# Fitting a nanobody to a MoaF-related domain

How does a binder grip a surface where charged and greasy groups sit side by side? Our target, a MoaF-related domain-containing protein from Gammaproteobacteria, presents strands carrying glutamates among aromatic rings, bordered by loops. Covering the rings can release water favorably, but burying an unpaired charge is costly.

Every structure and binding outcome here comes from a prediction model, with nothing measured.

Target: MKYLGKMVEYSYEVGEAYSIKFSQNHCTWLCTQGNMKGATGDELYSATEVASNVLFVSWLEGNGEVVSLVLNFDEMRIYCSYVEPAQGRHQWEGTISYWGPIK

Starting nanobody: EVQLVESGGGLVQPGGSLRLSCAASGFLFRLSHMSWVRQAPGKGLEWVSYINYNGDFTNYADSVKGRFTISRDNSKNTLYLQMNSLRAEDTASYYCARSLRHSGLLVVWGQGTLVTVSS

The predicted pose of the binder on its target:
Amino acid sequence: MKYLGKMVEYSYEVGEAYSIKFSQNHCTWLCTQGNMKGATGDELYSATEVASNVLFVSWLEGNGEVVSLVLNFDEMRIYCSYVEPAQGRHQWEGTISYWGPIK
Amino acid sequence: EVQLVESGGGLVQPGGSLRLSCAASGFLFRLSHMSWVRQAPGKGLEWVSYINYNGDFTNYADSVKGRFTISRDNSKNTLYLQMNSLRAEDTASYYCARSLRHSGLLVVWGQGTLVTVSS
């Protein structure tokens, strides 16, 4: 699966929306809707195609938080596992609205 | 035991100022993202402001932009809300809360402090 130089846009059912741009070693995420609109980060990530058109992405943030995503481009669905060092694990899901070249 | 204890509320005239504090304990405050939310009498909960764990990103509801400032002191495990140019519409109980990044969900909040803006 070719993901370098592409971006995904998605929204979670809980109400926030994001974009991620994939470069070779880092991805850049941006909150595009919700209470954190305008927040961004540049993360050293790993990505693996775990099935045809299904990408598993993960990274560690500066405060020790871990983000793991499953991006299903056939169904245009996203699944997120989010781990906080103080509070354990959370999981939510949403809808992909764009997958393609960086706009 | 996770605790968030708000203080600094009170009665103030329109145009006045108040500074709210939130003392946090029982969790890793310096690694946690925080919000202020409020509930006016008879109304639902309204998000007011957000600050990330190290304070380098903040955001505000449109209704309070330019009047309210969120801040934190991680050495004191304390969250603040400076409220200026207060209006009658700001009358509410104010709560500090832990926020999850990448969702905006609130997972823990305090007991609240009442702010009344009245002549």

Numbering is sequential along each chain, without antibody-specific conventions. All mutations are in the nanobody, and each round builds on the best design so far.

## Round 1: p.His33Phe and p.Arg98Leu

His33 in CDR1 hydrogen-bonds to target Asn63 and Glu65. Arg98 in CDR3 forms a salt bridge with target Glu84 and a hydrogen bond with Gln87. Which binds more tightly, the variant or the starting design?

Prediction: The starting design. The replacements rest against Asn63 and Gln87, but nonpolar side chains cannot restore those bonds, which likely explains the loss.

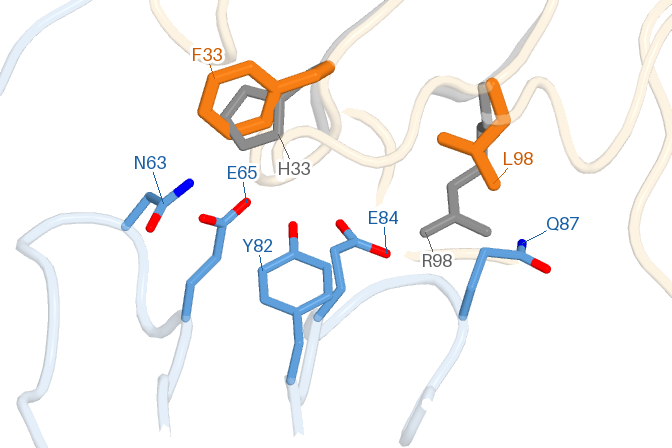
p.His33Phe and p.Arg98Leu near target Asn63, Glu65, Glu84 and Gln87, with old side chains gray, new ones orange and target residues blue. Throughout, dashed lines are the polar contacts of just the one model drawn; the text follows the consensus of the predictions, so the two can differ.

## Round 2: p.Arg101Val and p.Gly104Leu

In CDR3, Arg101 lies against target Trp29, Met36 and Tyr82 and pairs with Glu61, while Gly104 grazes Glu16 and Asn35. Does this pair make a better binder?

Prediction: No, a worse one. Leu104 adds packing around target Glu16 and Asn35, but Val101 gives up the salt bridge and both rings' packing, probably a poor trade.

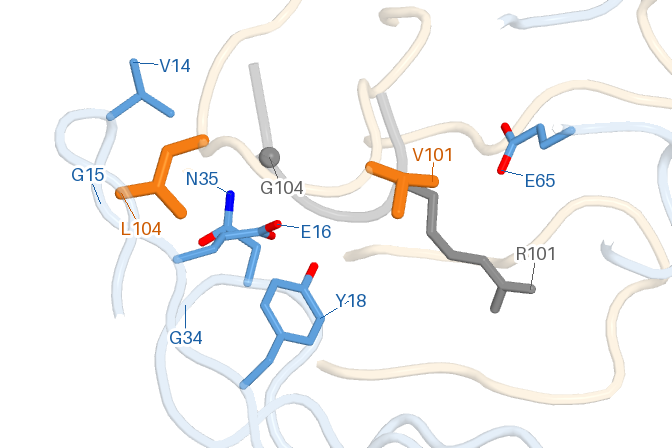
p.Arg101Val and p.Gly104Leu near target Glu16, Tyr18 and Asn35.

## Round 3: p.Tyr53Val and p.Gly104Lys

Tyr53 in CDR2 leans on target Asn63, and Gly104 skims Glu16 and Asn35. Do these mutations compromise binding?

Prediction: Yes, severely. No reliable bound arrangement emerges, so contacts cannot tell us which mutation is responsible.

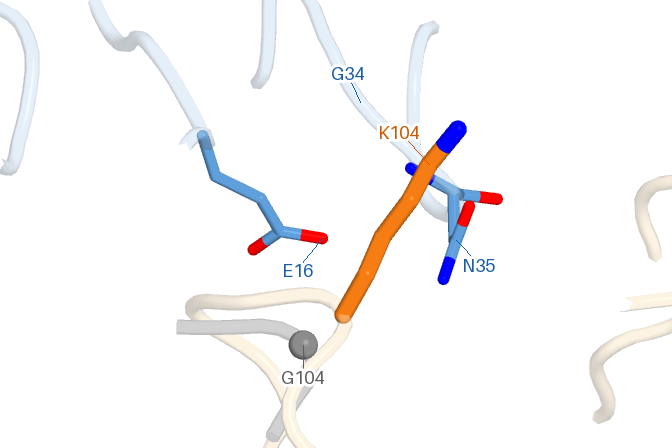
p.Gly104Lys, overlaid on the earlier design's pose, near target Glu16, Gly34 and Asn35.

## Round 4: p.Arg30Lys and p.Leu105Glu

Arg30 in CDR1 has no lasting target contact, while Leu105 in CDR3 touches target Val14. Does the variant or the starting design hold tighter?

Prediction: The variant, and both mutations carry forward. Neither new residue steadily touches the target, so the benefit may be indirect. Binder His102 gains contacts with target Tyr12 and Cys80 while losing its hydrogen bond to Glu61.

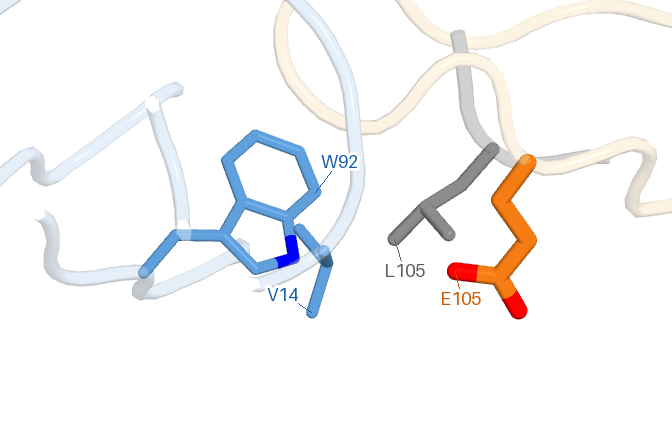
p.Leu105Glu near target Val14 and Trp92.

## Round 5: p.Tyr53Thr and p.Arg101Ile

Tyr53 contacts target Asn63. Arg101 keeps its packing and now pairs with both target Glu61 and Glu65. Do these mutations improve the binder?

Prediction: No, it is far worse, with no dependable pose. Isoleucine cannot offset the glutamates' charge, though losing the tyrosine may matter too.

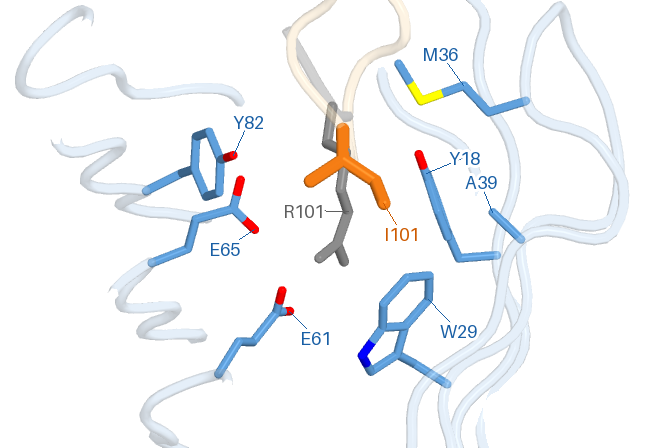
p.Arg101Ile near target Trp29, Glu61, Glu65 and Tyr82.

## Round 6: p.Phe57His and p.Arg101Lys

Phe57 in CDR2 covers target Met36, Gly38 and Ala39, and Arg101 bridges the two glutamates. Does binding suffer?

Prediction: Yes, greatly. His57 keeps only Ala39. Lys101 retains both salt bridges but loses Met36, so neither residue now covers that methionine.

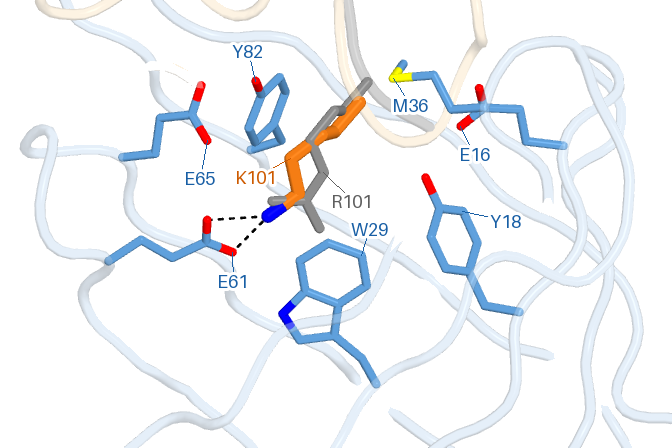
p.Arg101Lys near target Trp29, Met36, Glu61 and Glu65.

## Round 7: p.Phe57His

Here only Phe57, over target Met36, Gly38 and Ala39, changes. Which binds more tightly, this variant or the best design so far?

Prediction: The best design so far. The smaller, more polar ring touches target Ala39 and Thr40 but leaves Met36. The drop is milder than in round 6, suggesting that lysine at 101 has its own cost despite keeping the charge.

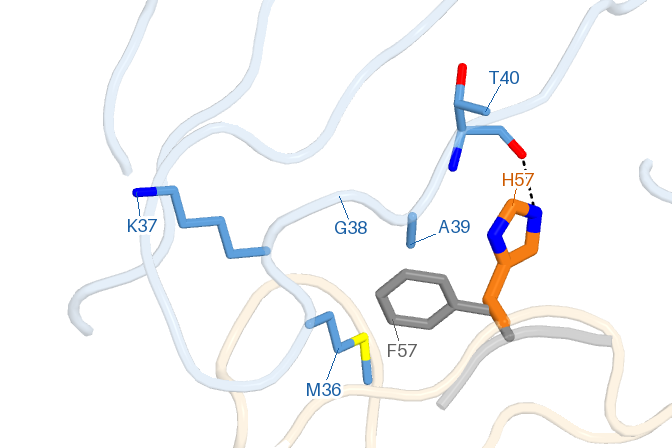
p.Phe57His near target Met36, Ala39 and Thr40.

## Round 8: p.Phe57Leu

Leucine offers the same target patch a nonpolar side chain without the ring. Is this a better binder?

Prediction: No, a worse one. Leu57 keeps Gly38 and Ala39 but misses Met36, and binder Asn59 switches its hydrogen bond from target Asn35's backbone to Lys37's. Hydrophobicity alone seems insufficient.

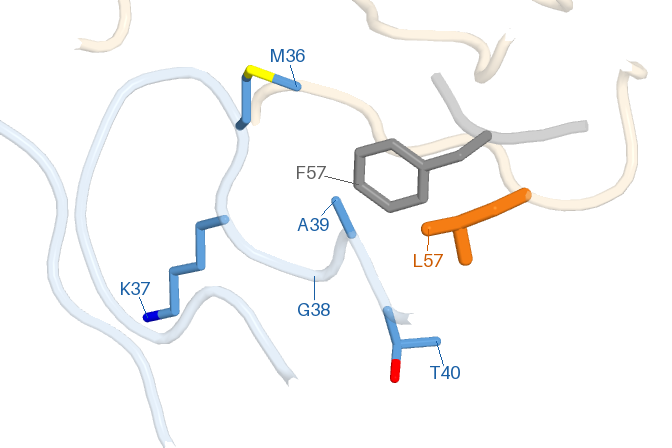
p.Phe57Leu near target Met36, Gly38 and Ala39.

## Round 9: p.Tyr50Val

Tyr50 in CDR2 also presses on target Met36. Does valine compromise binding?

Prediction: It strengthens it, and Val50 is kept. Valine still reaches Met36, and binder Arg101 gains a hydrogen bond to target Tyr18. Perhaps less bulk lets the neighbors settle.

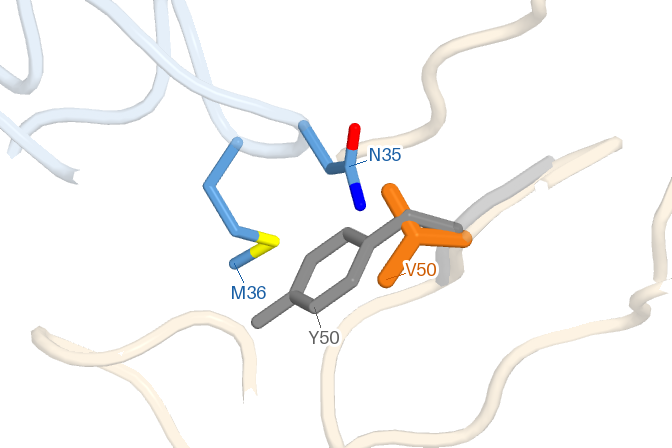
p.Tyr50Val near target Asn35 and Met36.

## Round 10: p.Tyr53His and p.Phe57Ala

Tyr53 meets target Asn63, while Phe57 covers the Met36 patch. Which holds tighter, the variant or the best design so far?

Prediction: The best design so far, by a wide margin. The variant finds no convincing pose, plausibly because two CDR2 supports shrink at once.

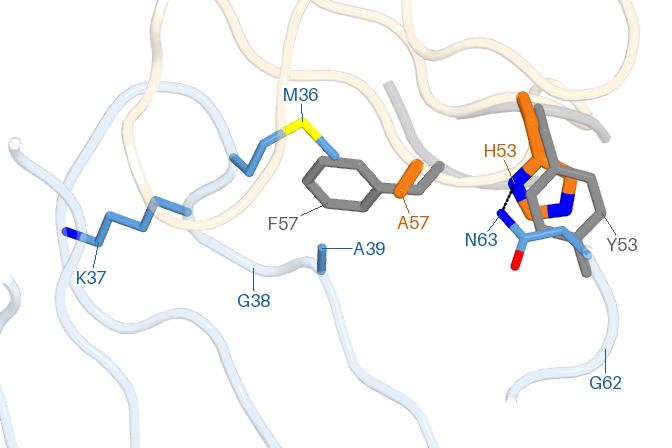
p.Phe57Ala and p.Tyr53His near target Met36, Ala39 and Asn63.

## Round 11: p.Phe57Asn

A small amide replaces the ring over target Met36, Gly38 and Ala39. Does that improve binding?

Prediction: No, it is much worse. Asn57 touches Ala39 and hydrogen-bonds to target Thr40's backbone, which apparently cannot repay the lost nonpolar cover.

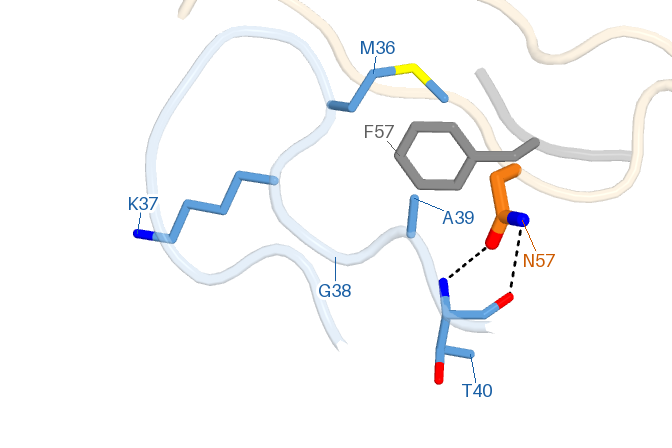
p.Phe57Asn near target Met36, Ala39 and Thr40.

## Round 12: p.Asn52Phe and p.Phe57Met

Asn52 in CDR2 only brushes target Met36, which Phe57 covers. Does this rearrangement hurt binding?

Prediction: Yes. Phe52 reaches target Trp29, Met36 and Ala39, and Met57 keeps the latter two but loses Gly38. Added packing does not explain a decline, though a flat ring at 57 may fit best over the glycine.

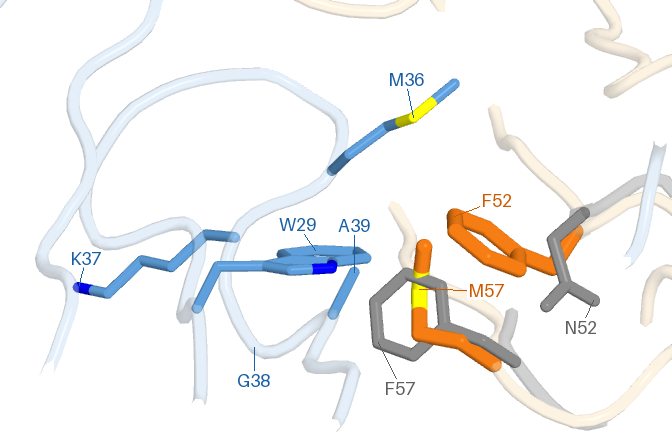
p.Phe57Met and p.Asn52Phe near target Trp29, Met36, Gly38 and Ala39.

## Round 13: p.Ser99Tyr and p.Leu106Phe

Neither Ser99 nor Leu106, both in CDR3, steadily touches the target. Which binds more tightly, the variant or the best design so far?

Prediction: The variant, so both mutations stay. Tyr99 packs against target Glu16, Asn35 and Met36 and hydrogen-bonds to Glu16, while Phe106 just grazes Asn35. A ring with a hydroxyl suits this mixed patch, although neither mutation is tested alone.

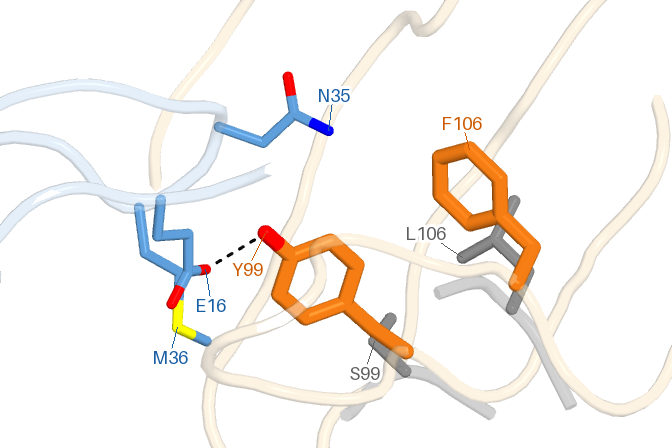
p.Ser99Tyr and p.Leu106Phe near target Glu16, Asn35 and Met36.

## Round 14: p.Arg101Gly and p.Ser103Arg

Arg101 pairs with target Glu61 and Glu65, and Ser103 in CDR3 touches Trp92. Does relocating the arginine make a better binder?

Prediction: No, a worse one. Arg103 lies against target Tyr12 and Trp92 without replacing the salt bridges, and Gly101 hardly touches anything. The charge's placement probably matters.

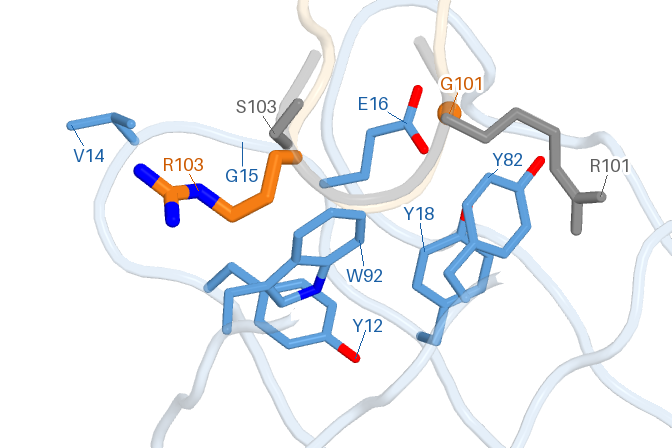
p.Arg101Gly and p.Ser103Arg near target Tyr12, Tyr82 and Trp92.

## Round 15: p.Leu28Tyr

Leu28 in CDR1 skims target Ala86. Does tyrosine compromise binding?

Prediction: No, binding is about the same, and Leu28 stays. Tyr28 packs against target Ala86 and Gln87 and adds a backbone hydrogen bond to Gln87, but these contacts may be too peripheral to count.

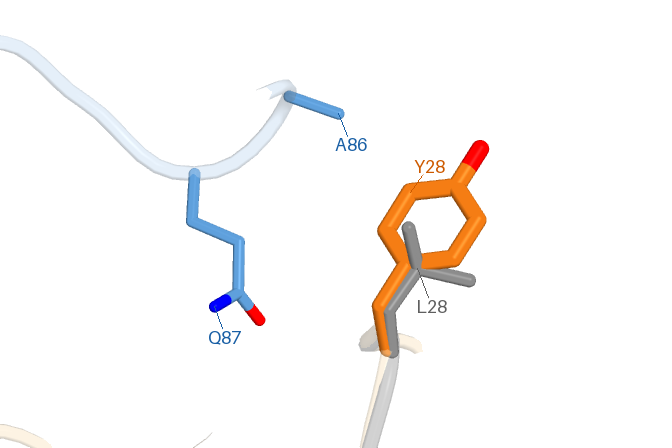
p.Leu28Tyr near target Ala86 and Gln87.

## Round 16: p.Leu100Asn

Leu100 in CDR3 nestles among target Tyr82, His90 and Trp92. Which holds tighter, asparagine or the existing leucine?

Prediction: Leucine, by far. Asn100 keeps only Trp92, and binder His33 and Arg101 both lose their bonds to target Glu65. A polar amide seems ill suited to this aromatic cluster.

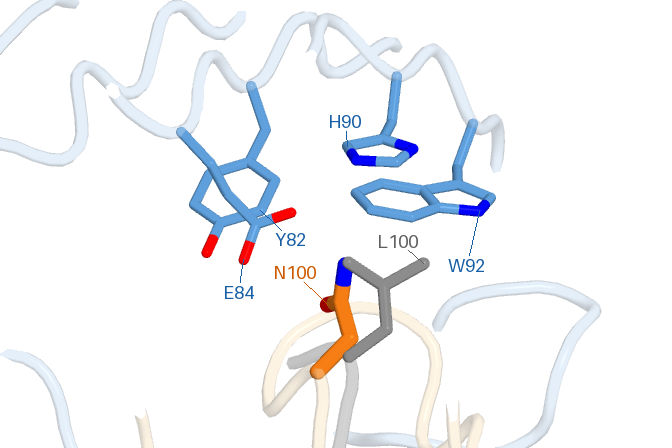
p.Leu100Asn near target Tyr82, His90 and Trp92.

## Round 17: p.Arg98Gly and p.Arg101Pro

Arg98 pairs with target Glu84, and Arg101 with Glu61 and Glu65. Do these mutations improve binding?

Prediction: No, they weaken it. Pro101 still touches target Met36 and Tyr82, but all three salt bridges vanish and binder Leu100 loses packing. Proline and glycine may also reshape the loop.

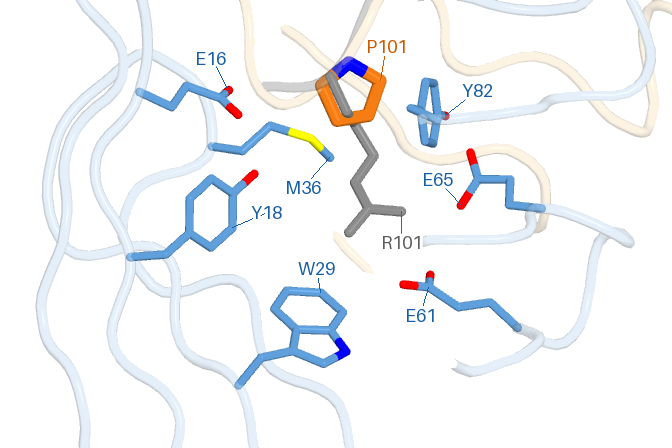
p.Arg101Pro near target Met36, Glu61, Glu65 and Tyr82.

## Round 18: p.Leu100Tyr

Tyrosine brings a ring to leucine's place among target Tyr82, His90 and Trp92. Does binding suffer?

Prediction: Yes. Tyr100 leaves the cluster to pack against and hydrogen-bond with target Gln87, suggesting that it is too large for the space.

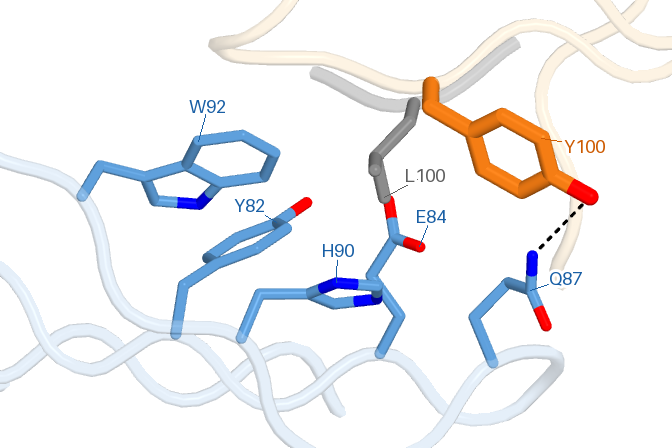
p.Leu100Tyr near target Tyr82, Gln87, His90 and Trp92.

## What this target wants

The best design comes from round 13 and carries p.Arg30Lys, p.Tyr50Val, p.Ser99Tyr, p.Leu105Glu and p.Leu106Phe. It has a confidently modelled interface and is predicted to bind far better than the start.

Final nanobody: EVQLVESGGGLVQPGGSLRLSCAASGFLFKLSHMSWVRQAPGKGLEWVSVINYNGDFTNYADSVKGRFTISRDNSKNTLYLQMNSLRAEDTASYYCARYLRHSGEFVVWGQGTLVTVSS

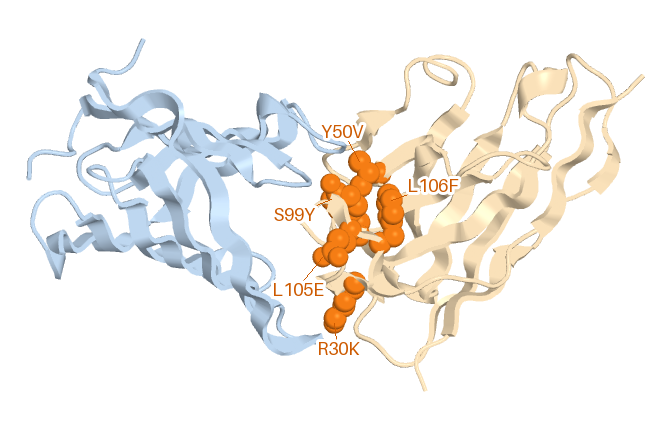
The final complex, with the target pale blue, the binder pale orange and side chains differing from the start as orange spheres.

In CDR3, the predictions favor a compact hydrophobe, Leu100, among target Tyr82, His90 and Trp92. They favor arginines at 98 and 101 facing the target's glutamates, though these are only ever changed alongside other residues. Tyr99 adds both packing and a hydrogen bond to target Glu16, and His102 sits against target Tyr12, Tyr18, Tyr82 and Trp92.

In CDR2, they favor Phe57 across target Met36, Gly38 and Ala39, with a small nonpolar valine at 50. Tyr53, beside target Asn63, looks worth keeping, since every double mutant replacing it loses a reliable pose. In CDR1, His33 supplies a polar partner for target Glu65.

The modelled results argue against polar side chains at 57 or 100, a bulky ring at 100, and trading salt bridges for extra packing.